# Shaping a nanobody against a PRC-barrel domain-containing protein

Our target was a PRC-barrel domain-containing protein from Streptosporangiaceae, or possibly one domain of it: MLPGRVLDVSALIDIAVAKTEYSRSIAAMCLFRGGGICIPATGLAAVLSISPISTQVELFELVTTPGVKIDDFTHGKVGEIAEILDGSRDITAGHVVWCARSTKWPILTDRGGELVQYDQHITIDPLP

We started from this nanobody, numbered sequentially rather than by an antibody scheme: QVQLVESGGGLVQAGGSLRLSCAASGRTSSINQMGWFRQAPGKERDIVAAITLRIGWTYYADSVKGRFTISRDNAKNTVYLQMNSLKPEDTAVYYCNAVEYVNGDNPYYESWGQGTQVTVSS

Backbone model:
Amino acid sequence: MLPGRVLDVSALIDIAVAKTEYSRSIAAMCLFRGGGICIPATGLAAVLSISPISTQVELFELVTTPGVKIDDFTHGKVGEIAEILDGSRDITAGHVVWCARSTKWPILTDRGGELVQYDQHITIDPLP
Amino acid sequence: QVQLVESGGGLVQAGGSLRLSCAASGRTSSINQMGWFRQAPGKERDIVAAITLRIGWTYYADSVKGRFTISRDNAKNTVYLQMNSLKPEDTAVYYCNAVEYVNGDNPYYESWGQGTQVTVSS
Repeated sequence: MLPGRVLDVSALIDIAVAKTEYSRSIAAMCLFRGGGICIPATGLAAVLSISPISTQVELFELVTTPGVKIDDFTHGKVGEIAEILDGSRDITAGHVVWCARSTKWPILTDRGGELVQYDQHITIDPLP
Repeated sequence: QVQLVESGGGLVQAGGSLRLSCAASGRTSSINQMGWFRQAPGKERDIVAAITLRIGWTYYADSVKGRFTISRDNAKNTVYLQMNSLKPEDTAVYYCNAVEYVNGDNPYYESWGQGTQVTVSS
């Protein structure tokens, strides 16, 4: 069973608008091999807030797919995410890094260089 | 229980084409993804291609990208693998695989077909 992926905001956009075929291809592999997909709720909200209806429909199709899990931003995670952030206000980065720690899955993202500054032990799957 | 039946294998010369089919029967409503693996003699079974049945997203191994195309017919519970520009290294037993997710988390189940031989001569 191959590892799943944690989807950062850039991967959600790539999936929803098919800007490349990479994110959809990786998602299909993860769902086929049983690894699964983790979507931080904060990143999902951020993408939905700037997305036209057609993009929102594609994101809805993704999140209702079996094997895809939305990771909620619960009070139980707040302390850990605050420690990850260490003064940064970038909540979506803190949450996606937290998800990568929890799952031990690579993060699919175009900002891997930024994310590893929060935790050098996370694994990045870079968008092309 | 899900049963998978492959067809379409055979002997073909290099540069030729074959189309594999995999028909699913039984309790098919819980199948979320289907795909193809292949196993050459003395080698491990490797993923070839996969498709998500509801939304149609596809994955291809690098060795087949551009030459093979996976597609689906949900009305017939069937997936296809169109194999073009075949090479001798594509010679293998090709297995259909179906993946079911129960409640999204676990347990997930997979089913395998019996395999169909593809032989590509030089």

Every structure, and every verdict on whether binding rose, fell or held, was computed rather than measured.

## The CDR2 and CDR3 loops

In the first step, the nanobody took the swap Arg54→Ser, and predicted binding was improved. This CDR2 arginine had formed a salt bridge with the target's Glu61 and hydrogen bonds to that residue's backbone, Thr64 and Thr65. Serine only grazed Thr65. Elsewhere, binder Asp105 gained a salt bridge with target Lys69, while binder Thr52 eased away from target Ala28. That trade did not obviously explain the gain, but the serine variant became the parent, our best design so far.

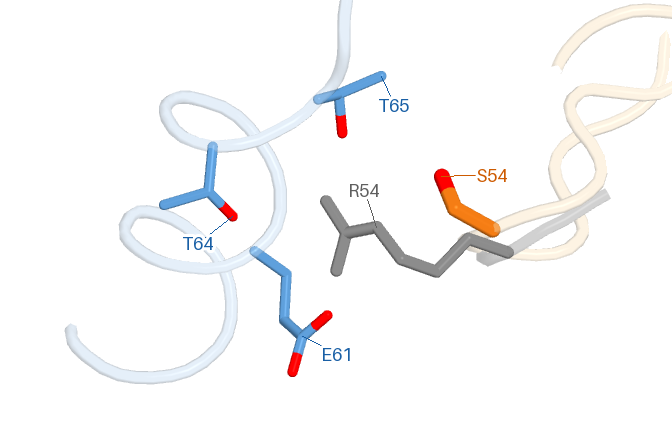
Arg54→Ser, with the old side chain in gray, the new one in orange, and target residues Glu61, Thr64 and Thr65 in blue. Here and below, any dashes link polar atoms that lie close in one sampled model; the text goes by what most predictions agree on, which may be fewer bonds.

Next came Ile55→Leu and Tyr101→Trp together, and the pair was predicted to boost binding. Leucine settled against target Glu61 and Thr65, which isoleucine had hardly reached. In CDR3, tryptophan kept tyrosine's contacts with target Pro66 and Gly67 but gave up the packing and backbone hydrogen bond at Leu31. Binder Ile47 gained contact with target Arg33, and the Asp105 salt bridge disappeared. Neither swap could be credited alone, and both were carried forward.

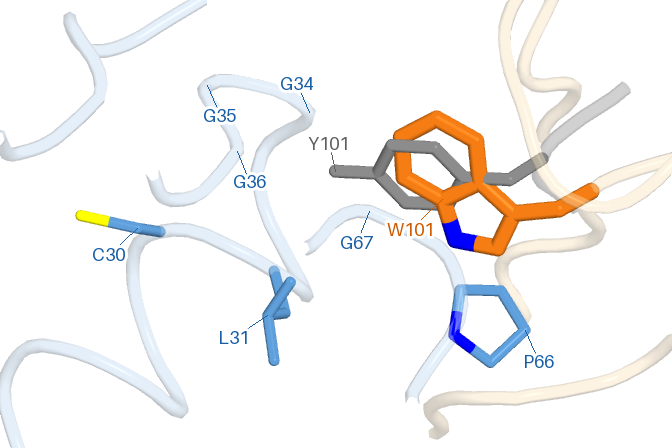
Tyr101→Trp among target residues including Leu31, Gly34, Pro66 and Gly67.

Back in CDR2, Tyr59→Asp was predicted to be severely damaging. The tyrosine had rested against target Met29, and with aspartate the nanobody could no longer be placed reliably on the target. A short, charged side chain was plausibly a poor substitute for a ring beside a greasy methionine. The parent kept its tyrosine.

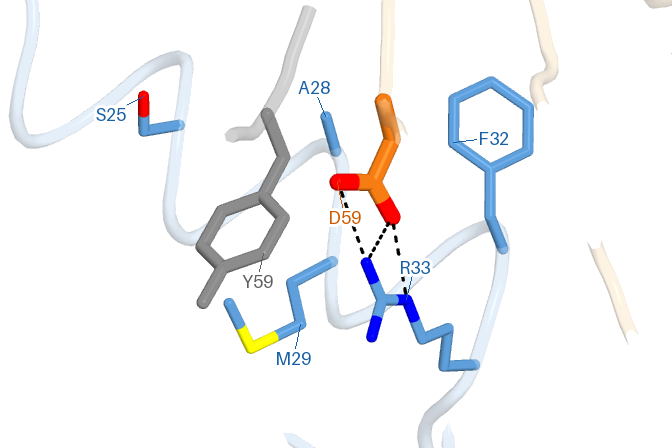
Tyr59→Asp with target residues Ser25, Ala28, Met29, Phe32 and Arg33.

With Trp57→Gln, predicted affinity was far lower. The tryptophan had spread across target Ile15, Arg24, Ala27 and Leu62, whereas the glutamine variant gave no trustworthy arrangement of the complex. Glutamine is smaller and more polar, and it probably could not cover this largely hydrophobic patch as the broad indole ring had. Trp57 stayed.

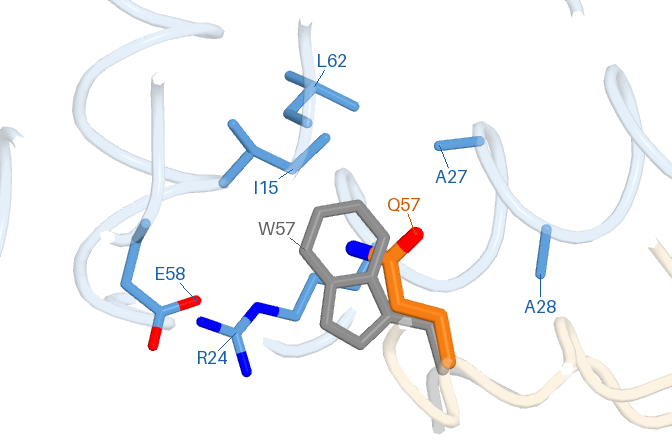
Trp57→Gln, with the variant laid onto the parent's pose, beside target residues including Ile15, Arg24, Ala27 and Leu62.

## In and around the Phe32 site

At the base of CDR3, Asn97→Ile was predicted to be advantageous. Both side chains lay against the target's Phe32, so the partner stayed the same while the chemistry facing it changed. A branched hydrocarbon likely suited the phenyl ring better than an amide, which pays a price for leaving water unless it finds hydrogen bonds. Ile97 joined the parent.

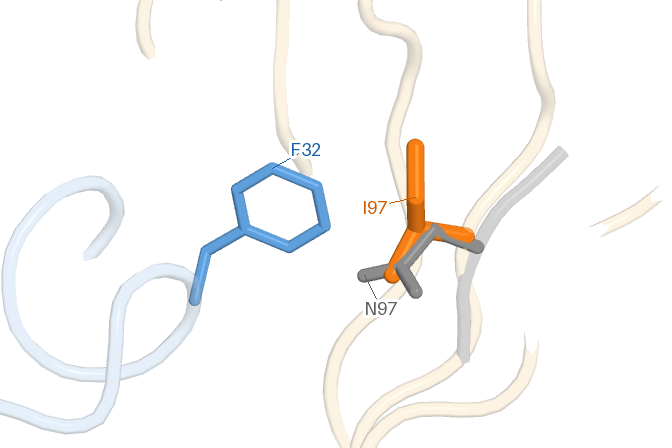
Asn97→Ile beside target Phe32.

Farther along that loop, Asp105→Ser left predicted binding essentially unchanged. In this parent the aspartate had no lasting contact with the target, and serine merely brushed target Lys69. Little seemed to be at stake here, and the swap was not kept.

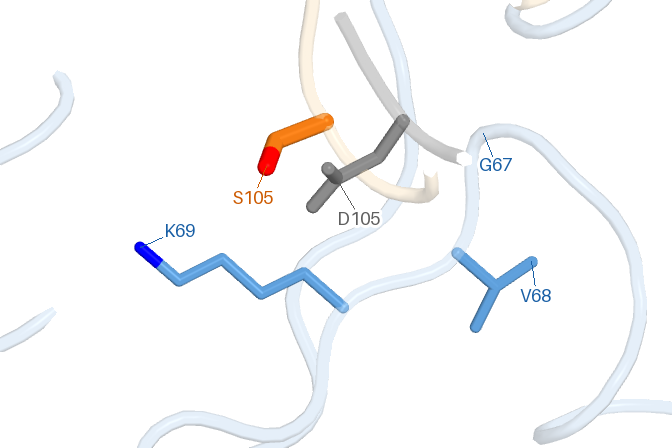
Asp105→Ser near target Gly67, Val68 and Lys69.

The following step, Tyr59→Ile, sharply reduced predicted binding. The parent's tyrosine touched target Ser25 and Met29; isoleucine touched those as well as Ala28 and Phe32. Meanwhile, binder Ile47 shifted from target Arg33 to Met29. So reaching more neighbors was no guarantee of a better fit. Perhaps a side chain branching close to the backbone could not mimic the flat ring. The parent stood.

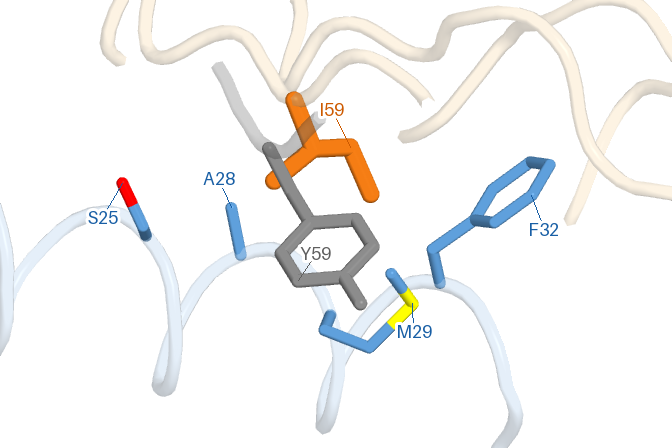
Tyr59→Ile with target Ser25, Ala28, Met29 and Phe32.

In CDR1, Met34→Ile was predicted to be tolerated, with no clear gain. Methionine and isoleucine alike made only glancing contact with target Phe32. This position usually points into a nanobody's own core, which may be why exchanging one hydrophobic residue for another mattered so little. Methionine remained.

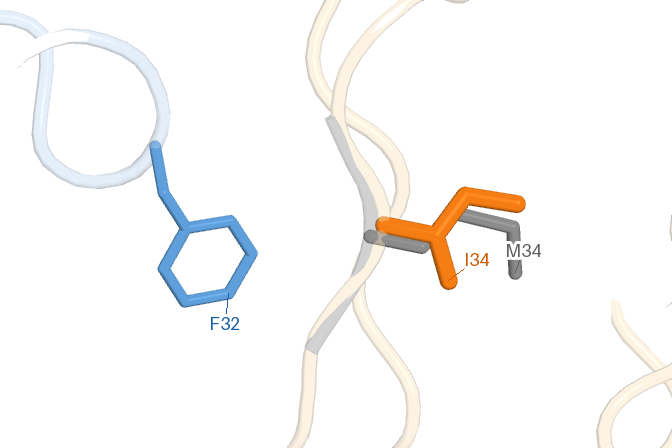
Met34→Ile near target Phe32.

Then came Val99→Phe in CDR3, which was predicted to diminish binding greatly. Valine had sat against target Phe32, and phenylalanine extended to Arg33 too. Binder Thr52 gained contacts with target Ala28 and Leu31, and binder Glu110 formed a salt bridge with target Arg33, although binder Ile47 lost touch with that arginine. One reading was that the large ring crowded the space around Phe32, forcing adjustments that cost more than the new contacts returned. Valine was retained.

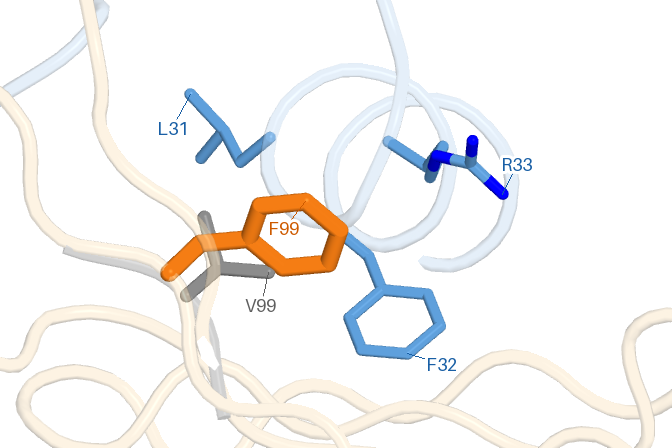
Val99→Phe with target Leu31, Phe32 and Arg33.

Predicted affinity was much lower after Gly35→Thr in the nanobody's CDR1. The glycine had only skimmed target Phe32, yet with threonine there was no dependable model of the complex. Having no side chain may have been glycine's contribution, leaving room for the target's ring, though an effect on the nanobody's own fold was also possible. The swap was dropped.

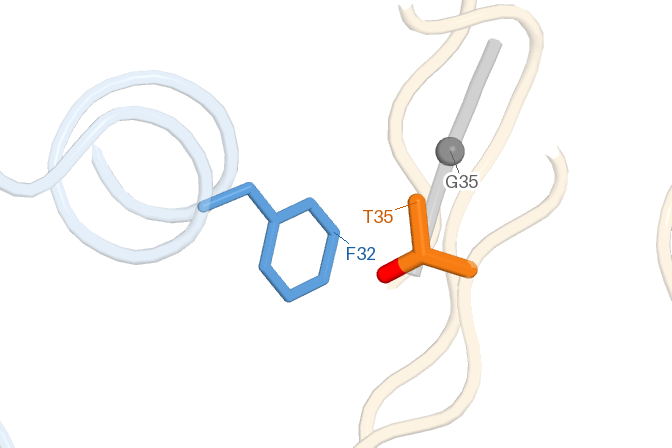
The binder's Gly35→Thr beside target Phe32.

When the swap was Val99→Pro, predicted binding held about level. Proline leaned on target Phe32 as valine had, and binder Glu110 again gained a salt bridge with target Arg33. Set beside the phenylalanine result, this suggested that position 99 suited a compact nonpolar residue. The salt bridge had accompanied no improvement in either case, and the parent kept valine.

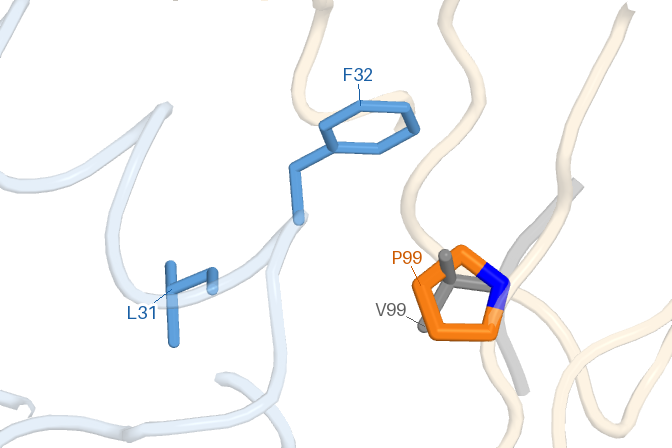
Val99→Pro with target Leu31 and Phe32.

## CDR3 and the rim of the interface

The paired swaps Ile97→Arg and Tyr108→Val were predicted to be tolerated. Arginine preserved the contact with target Phe32, perhaps through its hydrocarbon stem or the attraction between a cation and an aromatic ring. Tyr108 had lain along target Met1, Arg33 and Gly34, whereas valine found no stable partner, and binder Phe37 also lost its contact with Arg33. The swaps might each have been neutral, or might have offset one another. Neither went forward.

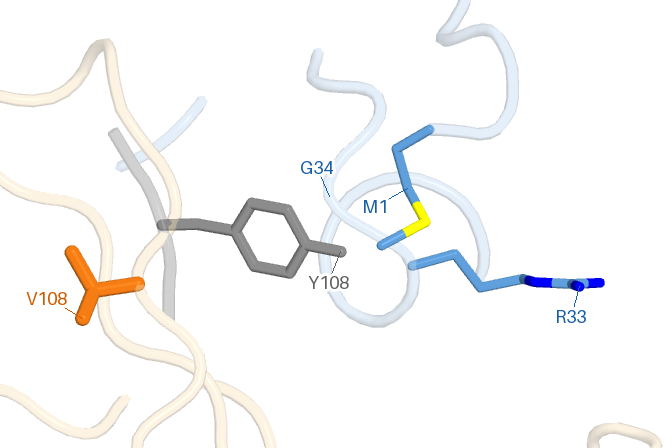
Tyr108→Val with target Met1, Arg33 and Gly34.

Asp105→Asn made no appreciable difference to predicted affinity. The neutral amide rested against target Lys69, where aspartate had held no consistent contact. As with serine, approaching that lysine brought no evident benefit, which suggested a permissive position at the rim. Aspartate stayed in the parent.

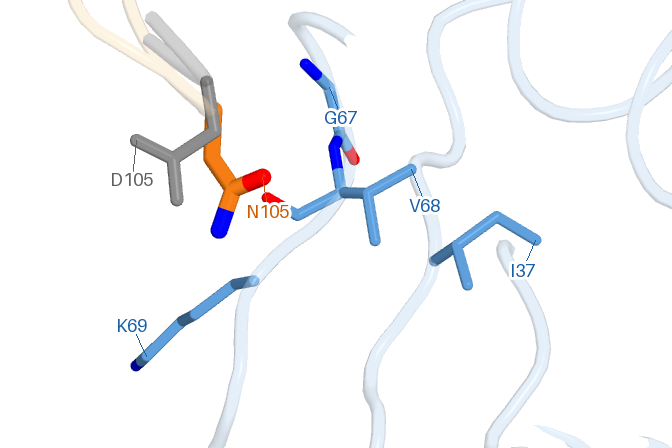
Asp105→Asn near target Ile37, Gly67, Val68 and Lys69.

## CDR2 and the target's helices

With Thr52→Glu, predicted binding was about the same. Threonine had been in faint contact with target Ala28 and Leu31, and the longer glutamate reached Thr65 instead. Binder Tyr108 also picked up target Phe32. The new charge gained no salt bridge, so this may have been an even exchange of minor contacts. It was not adopted.

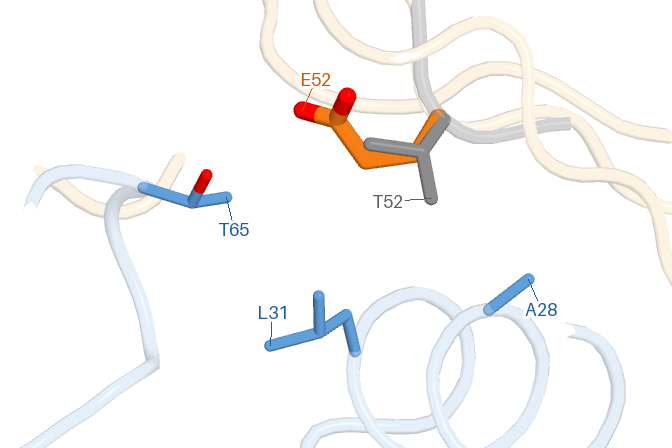
Thr52→Glu with target Ala28, Leu31 and Thr65.

Tyr59→Val was predicted to diminish binding. Valine kept tyrosine's contacts with target Ser25 and Met29 and added Ala28, while the backbone of binder Thr58 made a hydrogen bond to Ser25. Binder Ile47 again moved from target Arg33 to Met29. The loss was milder than with aspartate or isoleucine, but every replacement tried had removed the aromatic ring, and that seemed the likeliest common cause. Tyr59 remained.

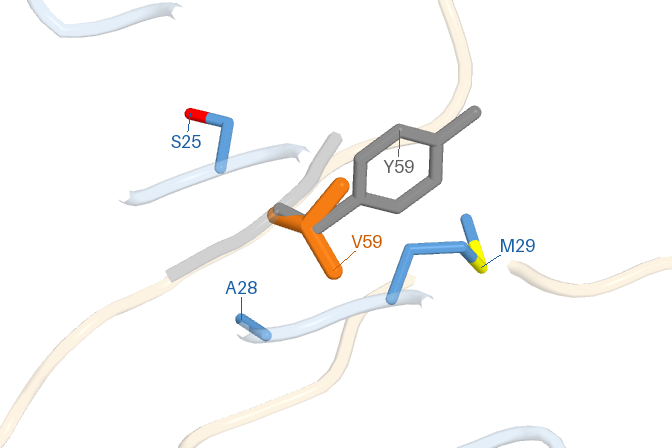
Tyr59→Val with target Ser25, Ala28 and Met29.

Ser54→Arg reversed the first swap, and predicted affinity was higher. Where serine had scarcely met target Thr65, arginine formed a hydrogen bond to it and recovered the salt bridge and backbone hydrogen bond with Glu61. Binder Thr52 also returned to target Ala28. How could opposite swaps both have helped? The parent had since acquired Leu55, right next door, along with Ile97 and Trp101, so arginine may have fitted better in its new surroundings. The contacts alone did not settle the question. This variant became the parent.

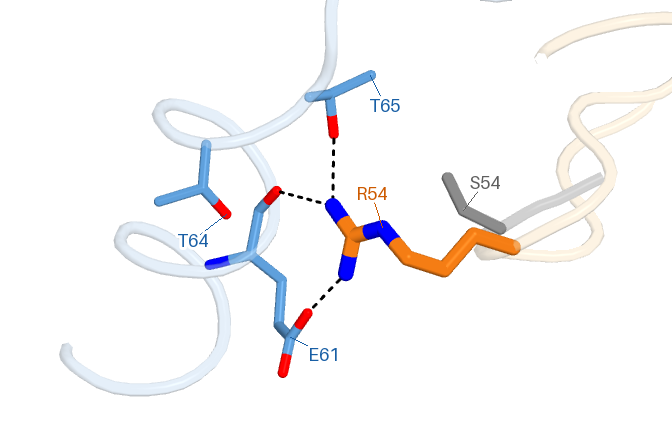
Ser54→Arg with target Glu61, Thr64 and Thr65.

## The interface as a whole

That parent was the best design overall. It differed from the start by Ile55→Leu, Asn97→Ile and Tyr101→Trp, its predicted binding was greatly improved, and its interface was modelled with confidence.

Its sequence was: QVQLVESGGGLVQAGGSLRLSCAASGRTSSINQMGWFRQAPGKERDIVAAITLRLGWTYYADSVKGRFTISRDNAKNTVYLQMNSLKPEDTAVYYCIAVEWVNGDNPYYESWGQGTQVTVSS

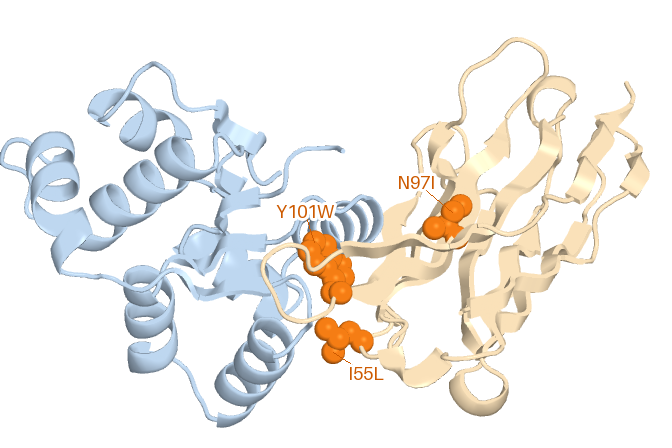
The whole final complex, with the target in pale blue, the binder in pale orange, and the side chains that differ from the start as orange spheres.

So what did this target want from a binder? The predictions favored a snug, mostly nonpolar cradle for its Phe32, built from binder Gln33, Phe37, Ile47, Ala50, Ile97, Val99 and Tyr108. Within and beside it, they preferred isoleucine to asparagine at 97, a compact residue such as valine or proline at 99, and glycine at 35.

They also favored aromatic rings against the target's helices, with binder Trp57 over the patch around Ile15 and Leu62, and binder Tyr59 against Ser25 and Met29. Binder Leu55 and Trp101 were favored as a pair. In the final model, the leucine met target Glu61, while the tryptophan lay against the target's loops at Gly34, Gly36, Pro66 and Gly67 and hydrogen-bonded to the backbone of Leu31. In that setting, arginine at 54 was preferred to serine opposite target Glu61, while binder positions 52 and 105 accepted the polar alternatives tried.

The changes to avoid, by these predictions, were removing the rings at binder positions 57 and 59, and adding bulk at 35 or 99, where the target's Phe32 appeared to need its space.